# Minibinder variants against a Megasphaera DUF669 protein

The target was a DUF669 domain-containing protein from Megasphaera.

Target sequence: MELNDVLSFDEAIEIMDEPEYLELAPGEYDFTVRDVAFSTYEGSSKIPSCPMVEARLSVVTDEGETEIIDRFYYCRKMRYKLSSFARTLGLARVGDKITIEWKKLIAKQGRARISLREYNGKKYNQIDRYIVPTDEPAPF

Starting binder: GLPVPEGLSDRAYDILYFAGQEARSEAEKGAPIEEVRQEFHDYLRELVEDDDITEEDFNAMMAYFDEWAQ

Predicted starting complex, target first:
């Protein structure tokens, strides 16, 4: 919806809050999927041009809420990250074959290791990895 | 199953669970173990070349595969 769009009186409105910015100490956190967006990654020397999903993840702590954007590239090299994400959300277990229905992930919860990174003198939260169930069998 | 090697980088664990299960599944479907090994090796080598995992991670994961495959 563009900022200049006109609403009708019958239109439902989303009750929204402004996201808080909170620096997270390095550690493991529960997160909630807030949104997903589909796009095309243009490619680089390490990741080819491919479909891409941006997931907006919410983390709530005693100190407040913050959001992290993570990216999922649909290419052979990065399939392990898609797998880890599905597993932390409870969509799949080791050995399953699934198609991720991204729009159905809104409000689902998972767990991640998060660290604080720096760019241009500003710090930001980054997902280091997704935490998967401990009761899954070793690969071999 | 064999205990997962200790001391891998965080990213290497995620990769090992994914790639190891894929390798195990292909072998269980009847793929020759030498072909399964080659695919596992080549995938991990590509990740070393891209600095996604270390040479030490690679060596530990190959040793883990080889112990299982014997």
């Amino acid at each position: 919806m563009e900022l200049n769009d006109v609403l009708s009186f019958d239109e439902a409105i989303e009750i929204m809050d402004e996201p808080e910015y909170l620096e997270l100490a390095p550690g493991e956190y529960d997160f909630t999927v807030r949104d997903v967006a589909f796009s095309t990654y243009e490619g680089s020397s390490k990741i080819p041009s491919c479909p891409m999903v941006e997931a907006r993840l919410s983390v709530v702590t005693d100190e407040g809420e913050t959001e992290i954007i993570d990216r999922f590239y649909y290419c052979r090299k990065m399939r392990y990250k898609l797998s880890s994400f599905a597993r932390t959300l409870g969509l799949a277990r080791v050995g399953d074959k699934i198609t991720i229905e991204w729009k159905k992930l809104i409000a689902k919860q998972g767990r991640a290791r998060i660290s604080l990174r720096e760019y241009n003198g500003k710090k930001y939260n980054q997902i280091d990895r997704y935490i998967v169930p401990t009761d899954e069998p070793a690969p071999f | 199953g064999l205990p997962v090697p200790e001391g891998l980088s965080d990213r290497a664990y995620d990769i090992l669970y994914f790639a190891g299960q894929e390798a195990r599944s292909e072998a269980e479907k009847g793929a020759p173990i030498e072909e399964v090994r080659q695919e596992f090796h080549d995938y991990l080598r590509e990740l070393v070349e891209d600095d996604d995992i270390t040479e030490e991670d690679f060596n530990a994961m190959m040793a883990y595969f080889d112990e299982w495959a014997q």

All structures and binding outcomes here were predicted from modeled interfaces, and none was measured.

## 1. A23L

Binder residue A23, in helix 1, rested against target F140. The A23L form was predicted to grip the target less tightly than the starting baseline. Leucine still reached target F140, but binder F40 lost contact with that ring, suggesting that the added bulk disturbed the packing around it.

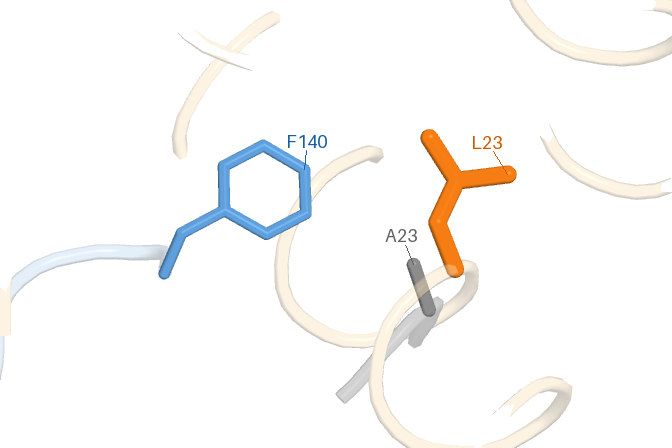
A23L beside target F140, with the old side chain gray, the new one orange and the target blue. These views use one predicted model apiece and draw its polar contacts as dashes; only those that persist from model to model count as bonds in the text.

## 2. D10A and Y43G

D10 in helix 1 formed a salt bridge with target R113 and touched target R129. Y43 in helix 2 lay against target K77 and hydrogen-bonded to its backbone. With D10A and Y43G, the binder was expected to bind less tightly. No reliable pose emerged, and losing either the charge or the aromatic side chain could have been responsible.

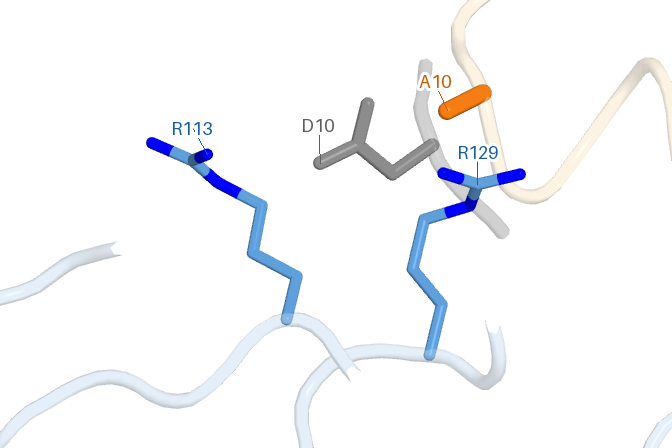
D10A with target R113 and R129.

## 3. Y43V and W68I

Y43V shortened the binder's tyrosine at target K77, and W68I replaced a helix 3 ring that met target F140. The predicted outcome for binding was a steep decline. The binder could not be placed with confidence; small branched side chains may have covered too little of these two sites.

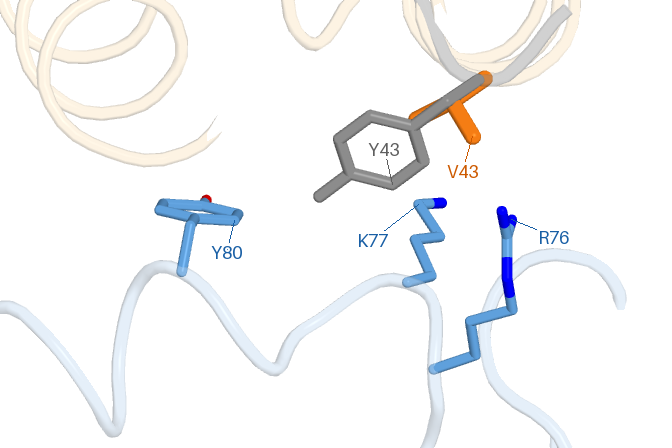
Y43V laid onto the baseline pose, with target R76, K77 and Y80.

## 4. D10E, L16M and D50L

Binder D10 paired with target R113, and L16 in helix 1 grazed target P139. D50 in helix 2 formed a salt bridge with target K77 and a backbone hydrogen bond to target K46. Set against the baseline, the D10E/L16M/D50L candidate was a weaker predicted binder.

E10 paired with both target R113 and R129, M16 stayed peripheral, and L50 lay against target K46, I47 and K77. Target K77 lost its salt bridges to binder positions 50 and 52, a plausible cost, though no mutation was isolated.

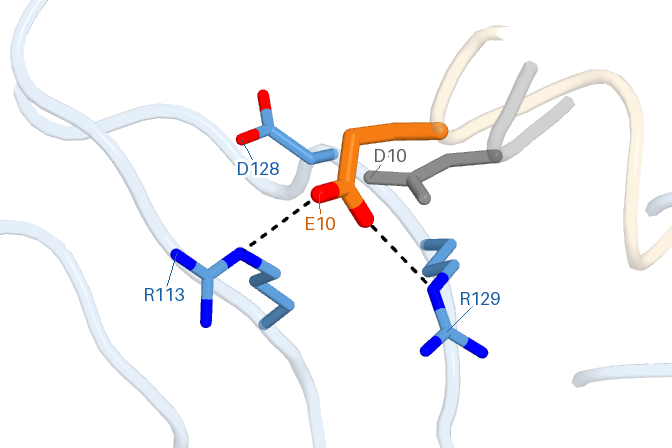
D10E with target R113, D128 and R129.

## 5. Y43F and D50N

Binder Y43 and D50 both engaged target K77. The Y43F/D50N form was modeled as gripping far less tightly. Its pose was uncertain, but removing the tyrosine hydroxyl and the aspartate charge probably cost two polar links to that lysine.

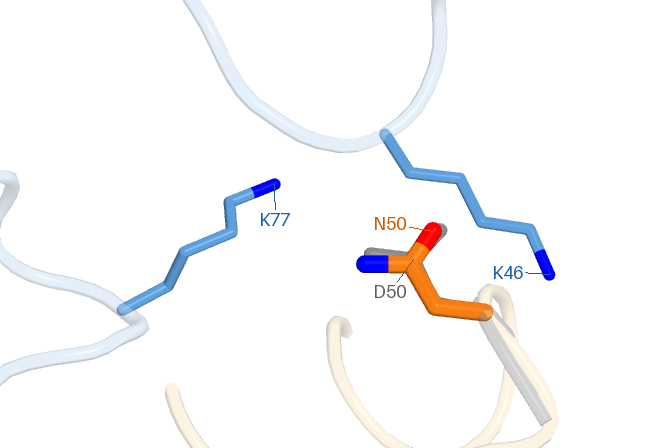
D50N with target K46 and K77.

## 6. D10E and R11K

In helix 1, D10 paired with target R113 and R11 leaned on target Y80. With D10E and R11K, the binder was expected to bind about as tightly, and the baseline stayed. E10 kept the salt bridge but approached the like charge of target D128, while K11 only brushed the target. Conserving both charges may have been sufficient.

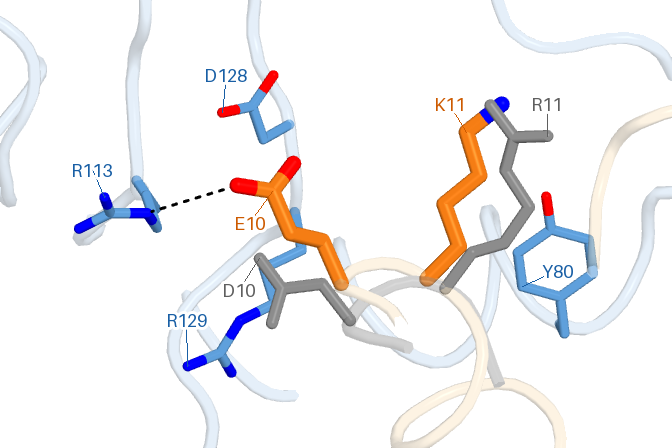
D10E and R11K with target Y80, R113, D128 and R129.

## 7. L16V and F40N

L16V altered a residue that skimmed target P139, and F40N removed a helix 2 ring that contacted target F140. Predicted binding declined. V16 remained marginal and N40 made no lasting contact, so a less hydrophobic setting for target F140 was a possible cause.

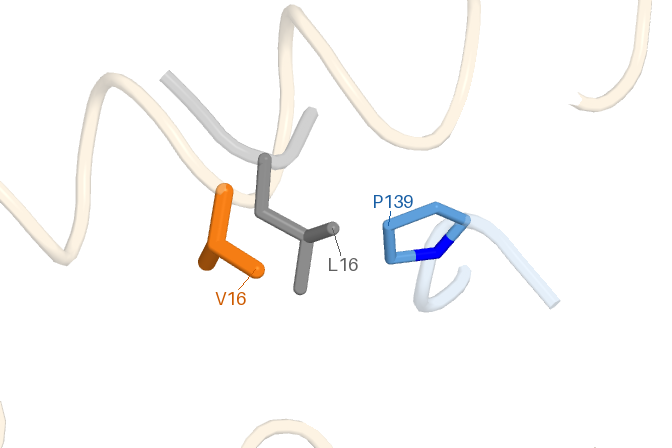
L16V with target P139.

## 8. L2Y, F18K and R24W

Binder loop residue L2 lightly touched target A138 and F140. In helix 1, F18 sat against target R79, Y80 and S83, while R24 met target F140 and hydrogen-bonded to the backbone of target P139. The L2Y/F18K/R24W candidate was computed to be much weaker than the baseline. No dependable pose was found. A lysine near target R79 may have been repelled, but the three effects could not be separated.

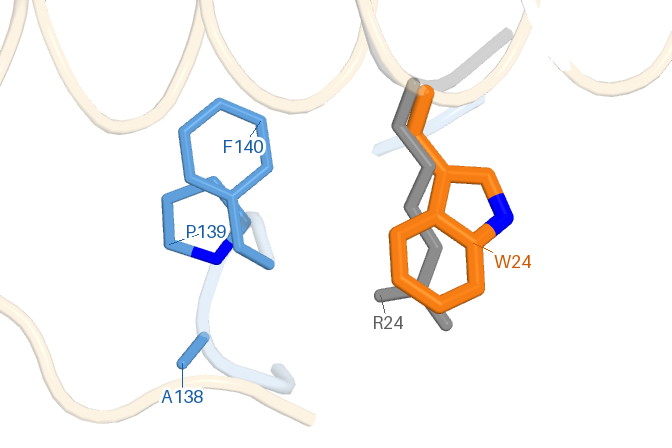
R24W laid onto the baseline pose, with target A138, P139 and F140.

## 9. E22D

E22 in helix 1 formed a salt bridge with target R79. The E22D form was predicted to hold the target less tightly. D22 had no stable contact, probably because aspartate, one methylene shorter, could not reach the arginine.

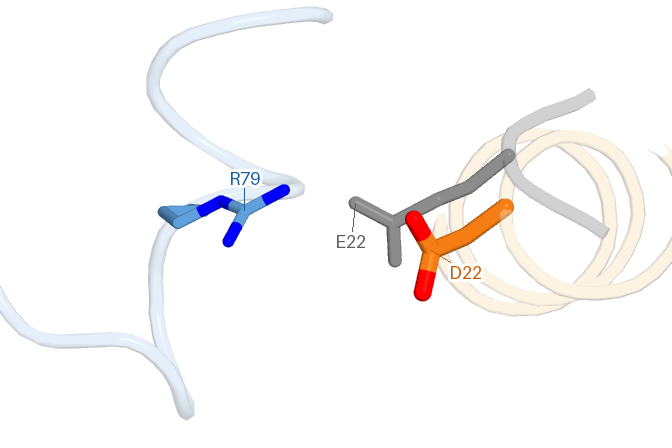
E22D with target R79.

## 10. Q21V

Q21 in helix 1 rested on target V94. With Q21V, expected binding was about the same, and the mutation was not kept. Valine touched target V94 and P139, and binder R24 gained a hydrogen bond to the target A138 backbone. Binder A23 lost target F140, perhaps offsetting these gains.

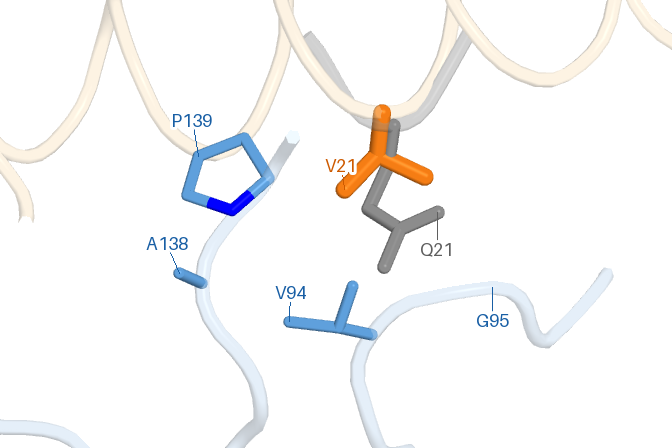
Q21V with target V94, G95, A138 and P139.

## 11. D14Y

D14Y replaced a helix 1 aspartate that touched target Y80 and paired with target R129. The computed result was a large decline in binding. The model gave no trustworthy pose; a bulky neutral ring likely both removed the salt bridge and crowded the site.

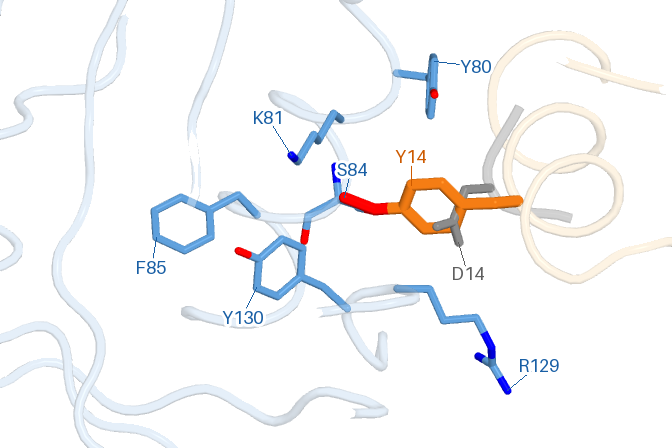
D14Y with target Y80, S84, R129 and their neighbors.

## 12. D14H, Y43D and L47E

Binder D14 paired with target R129, while Y43 and L47 in helix 2 lay against target K77. Compared with the baseline, the D14H/Y43D/L47E candidate was a far weaker predicted binder. Its placement was unresolved. Any attraction between the new acids and target K77 apparently could not replace the original packing and salt bridge.

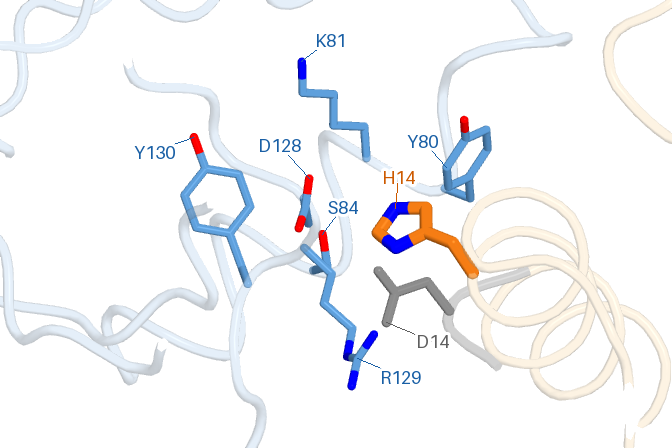
D14H with target Y80, D128, R129 and their neighbors.

## 13. I15W and Y64M

I15 in helix 1 contacted target Y80, and Y64 in helix 3 contacted target P139 and F140. The I15W/Y64M form was predicted to grip much less tightly. Without a reliable pose, crowding by tryptophan and loss of the tyrosine's packing both remained possible explanations.

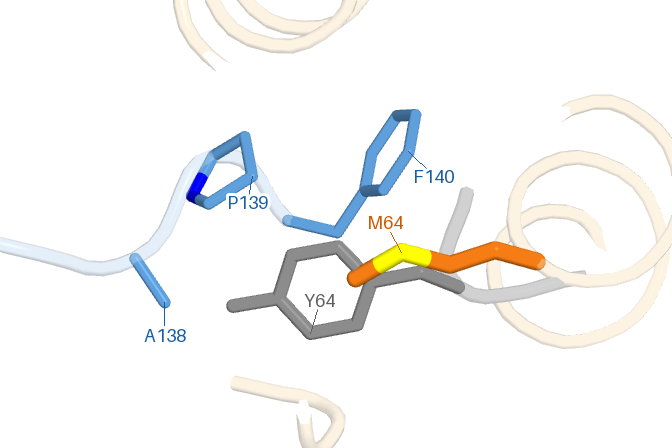
Y64M with target A138, P139 and F140.

## 14. Q21W

Binder Q21 had target V94 as its only steady partner. With Q21W, the binder was expected to bind far more tightly, and this became the baseline.

W21 spanned target V94, G95, P137, A138 and P139 and hydrogen-bonded to the P137 backbone. The broad indole, with its NH donor, seemed to bridge two target loop segments more fully than valine had. That apparently outweighed the contacts with target F140 lost by binder A23, R24 and F40.

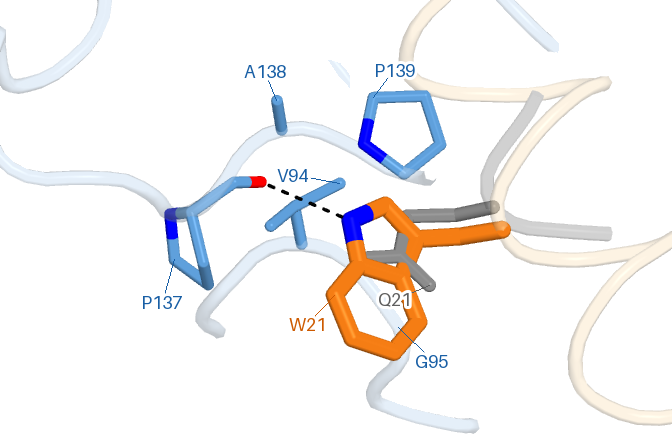
Q21W with target V94, G95, P137, A138 and P139.

## 15. L47Q, D50A and D51A

L47Q, D50A and D51A changed the end of helix 2 and the following loop. L47 had touched target K77, D50 had engaged target K46 and K77, and D51 had grazed target K46. Predicted binding improved, and all three mutations entered the baseline.

Q47 hydrogen-bonded to the target K77 backbone, while neither alanine held a contact. Binder R11 and Y43 gained hydrogen bonds to the backbones of target D128 and Y80, respectively. These bonds may have compensated for salt bridges lost at binder positions 10 and 50.

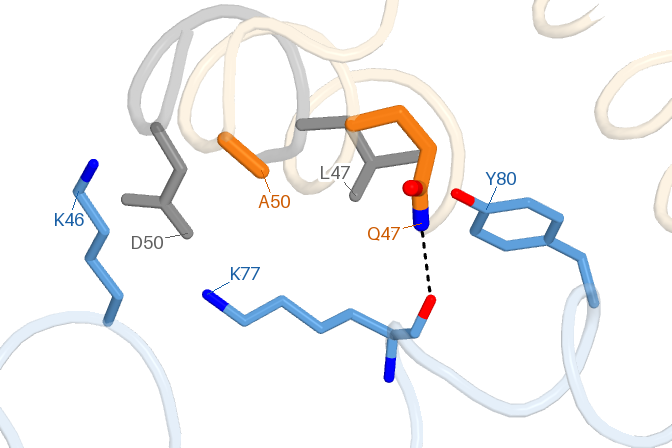
D50A and L47Q with target K46, K77 and Y80.

## 16. E22R

In this baseline, binder E22 paired with target R79 and K97. The E22R candidate was a weaker binder in the prediction. R22 sat near target R79, so the charge reversal likely exchanged attraction for repulsion.

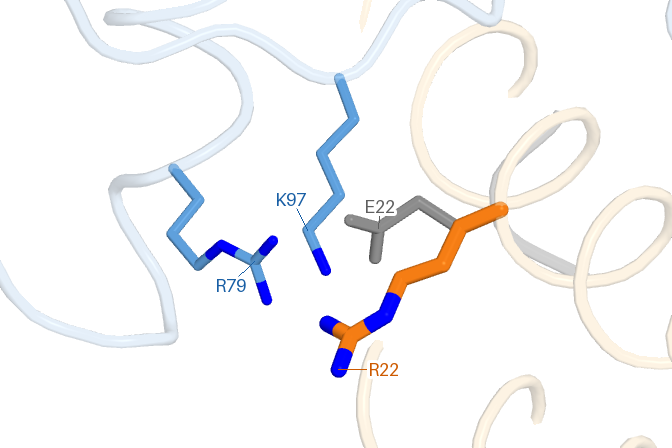
E22R with target R79 and K97.

## 17. Q47F and A50D

Binder Q47 bonded to the target K77 backbone, and A50 had no regular partner. The Q47F/A50D form was predicted to grip more tightly and became the baseline.

F47 lay against target K77 and Y80. D50 recovered its backbone hydrogen bond to target K46 and its salt bridge with target K77, and binder D10 again paired with target R113. Aromatic packing and restored charge pairing could both have contributed.

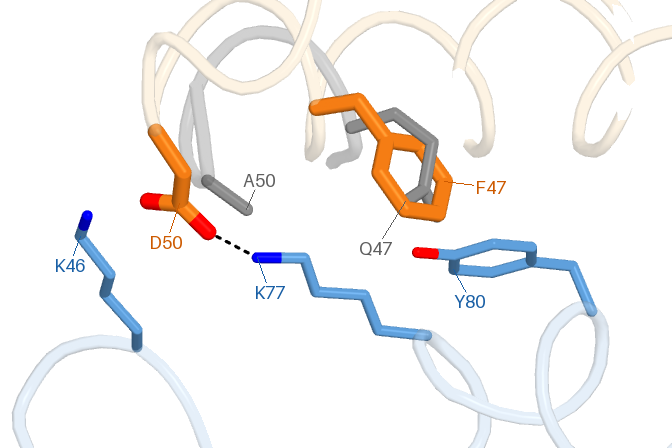
Q47F and A50D with target K46, K77 and Y80.

## 18. D14G, L16V and E22G

Binder D14 engaged target Y80 and R129, L16 skimmed target P139, and E22 paired with target R79. With D14G, L16V and E22G, the binder was expected to bind far less tightly. G14 and V16 only brushed the target, and G22 had no persistent contact. Two lost salt bridges, perhaps with glycine destabilizing helix 1, were the likely cause.

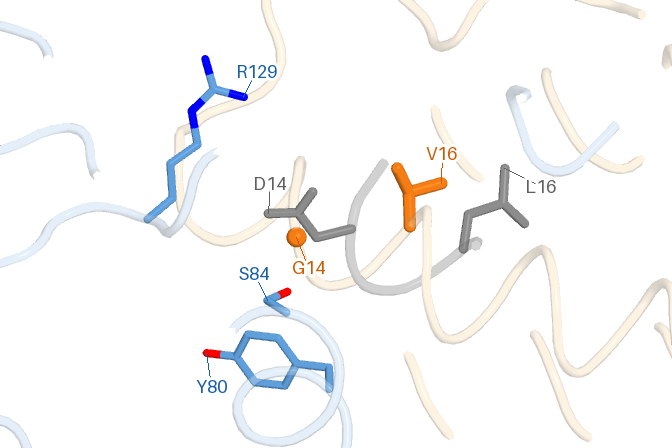
D14G and L16V with target Y80, S84 and R129.

## The final design and what the predictions favored

Candidate 17 was the best design, with far stronger predicted binding than the start and a confidently modeled interface. Its net mutations were Q21W, L47F and D51A.

Final binder: GLPVPEGLSDRAYDILYFAGWEARSEAEKGAPIEEVRQEFHDYLREFVEDADITEEDFNAMMAYFDEWAQ

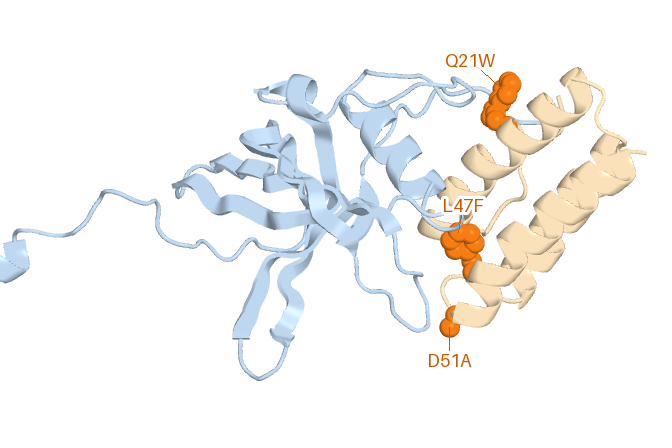
The final complex, with the target pale blue, the binder pale orange and the side chains changed by Q21W, L47F and D51A as orange spheres.

The predictions most clearly favored tryptophan at binder position 21, between target V94 and the P137–P139 loop. They also favored acids facing the target's arginines: aspartate at binder position 14 for R129, and the longer glutamate at 22 for R79. Binder position 10 appeared to accept either acid.

Around target K46, K77 and Y80, the preferred binder combination was Y43, F47 and D50. Binder I15 and F18 added hydrophobic cover for target Y80, while binder Y64, F65 and W68 surrounded target F140. Support for these residues came from modeled contacts or combined mutations, so their individual contributions remained uncertain.

The predictions argued against removing the acid at binder position 14, shortening or reversing the one at 22, and enlarging A23 to leucine. Every candidate that replaced binder F18, F40, Y43, Y64 or W68 also lost predicted binding, though always alongside other mutations.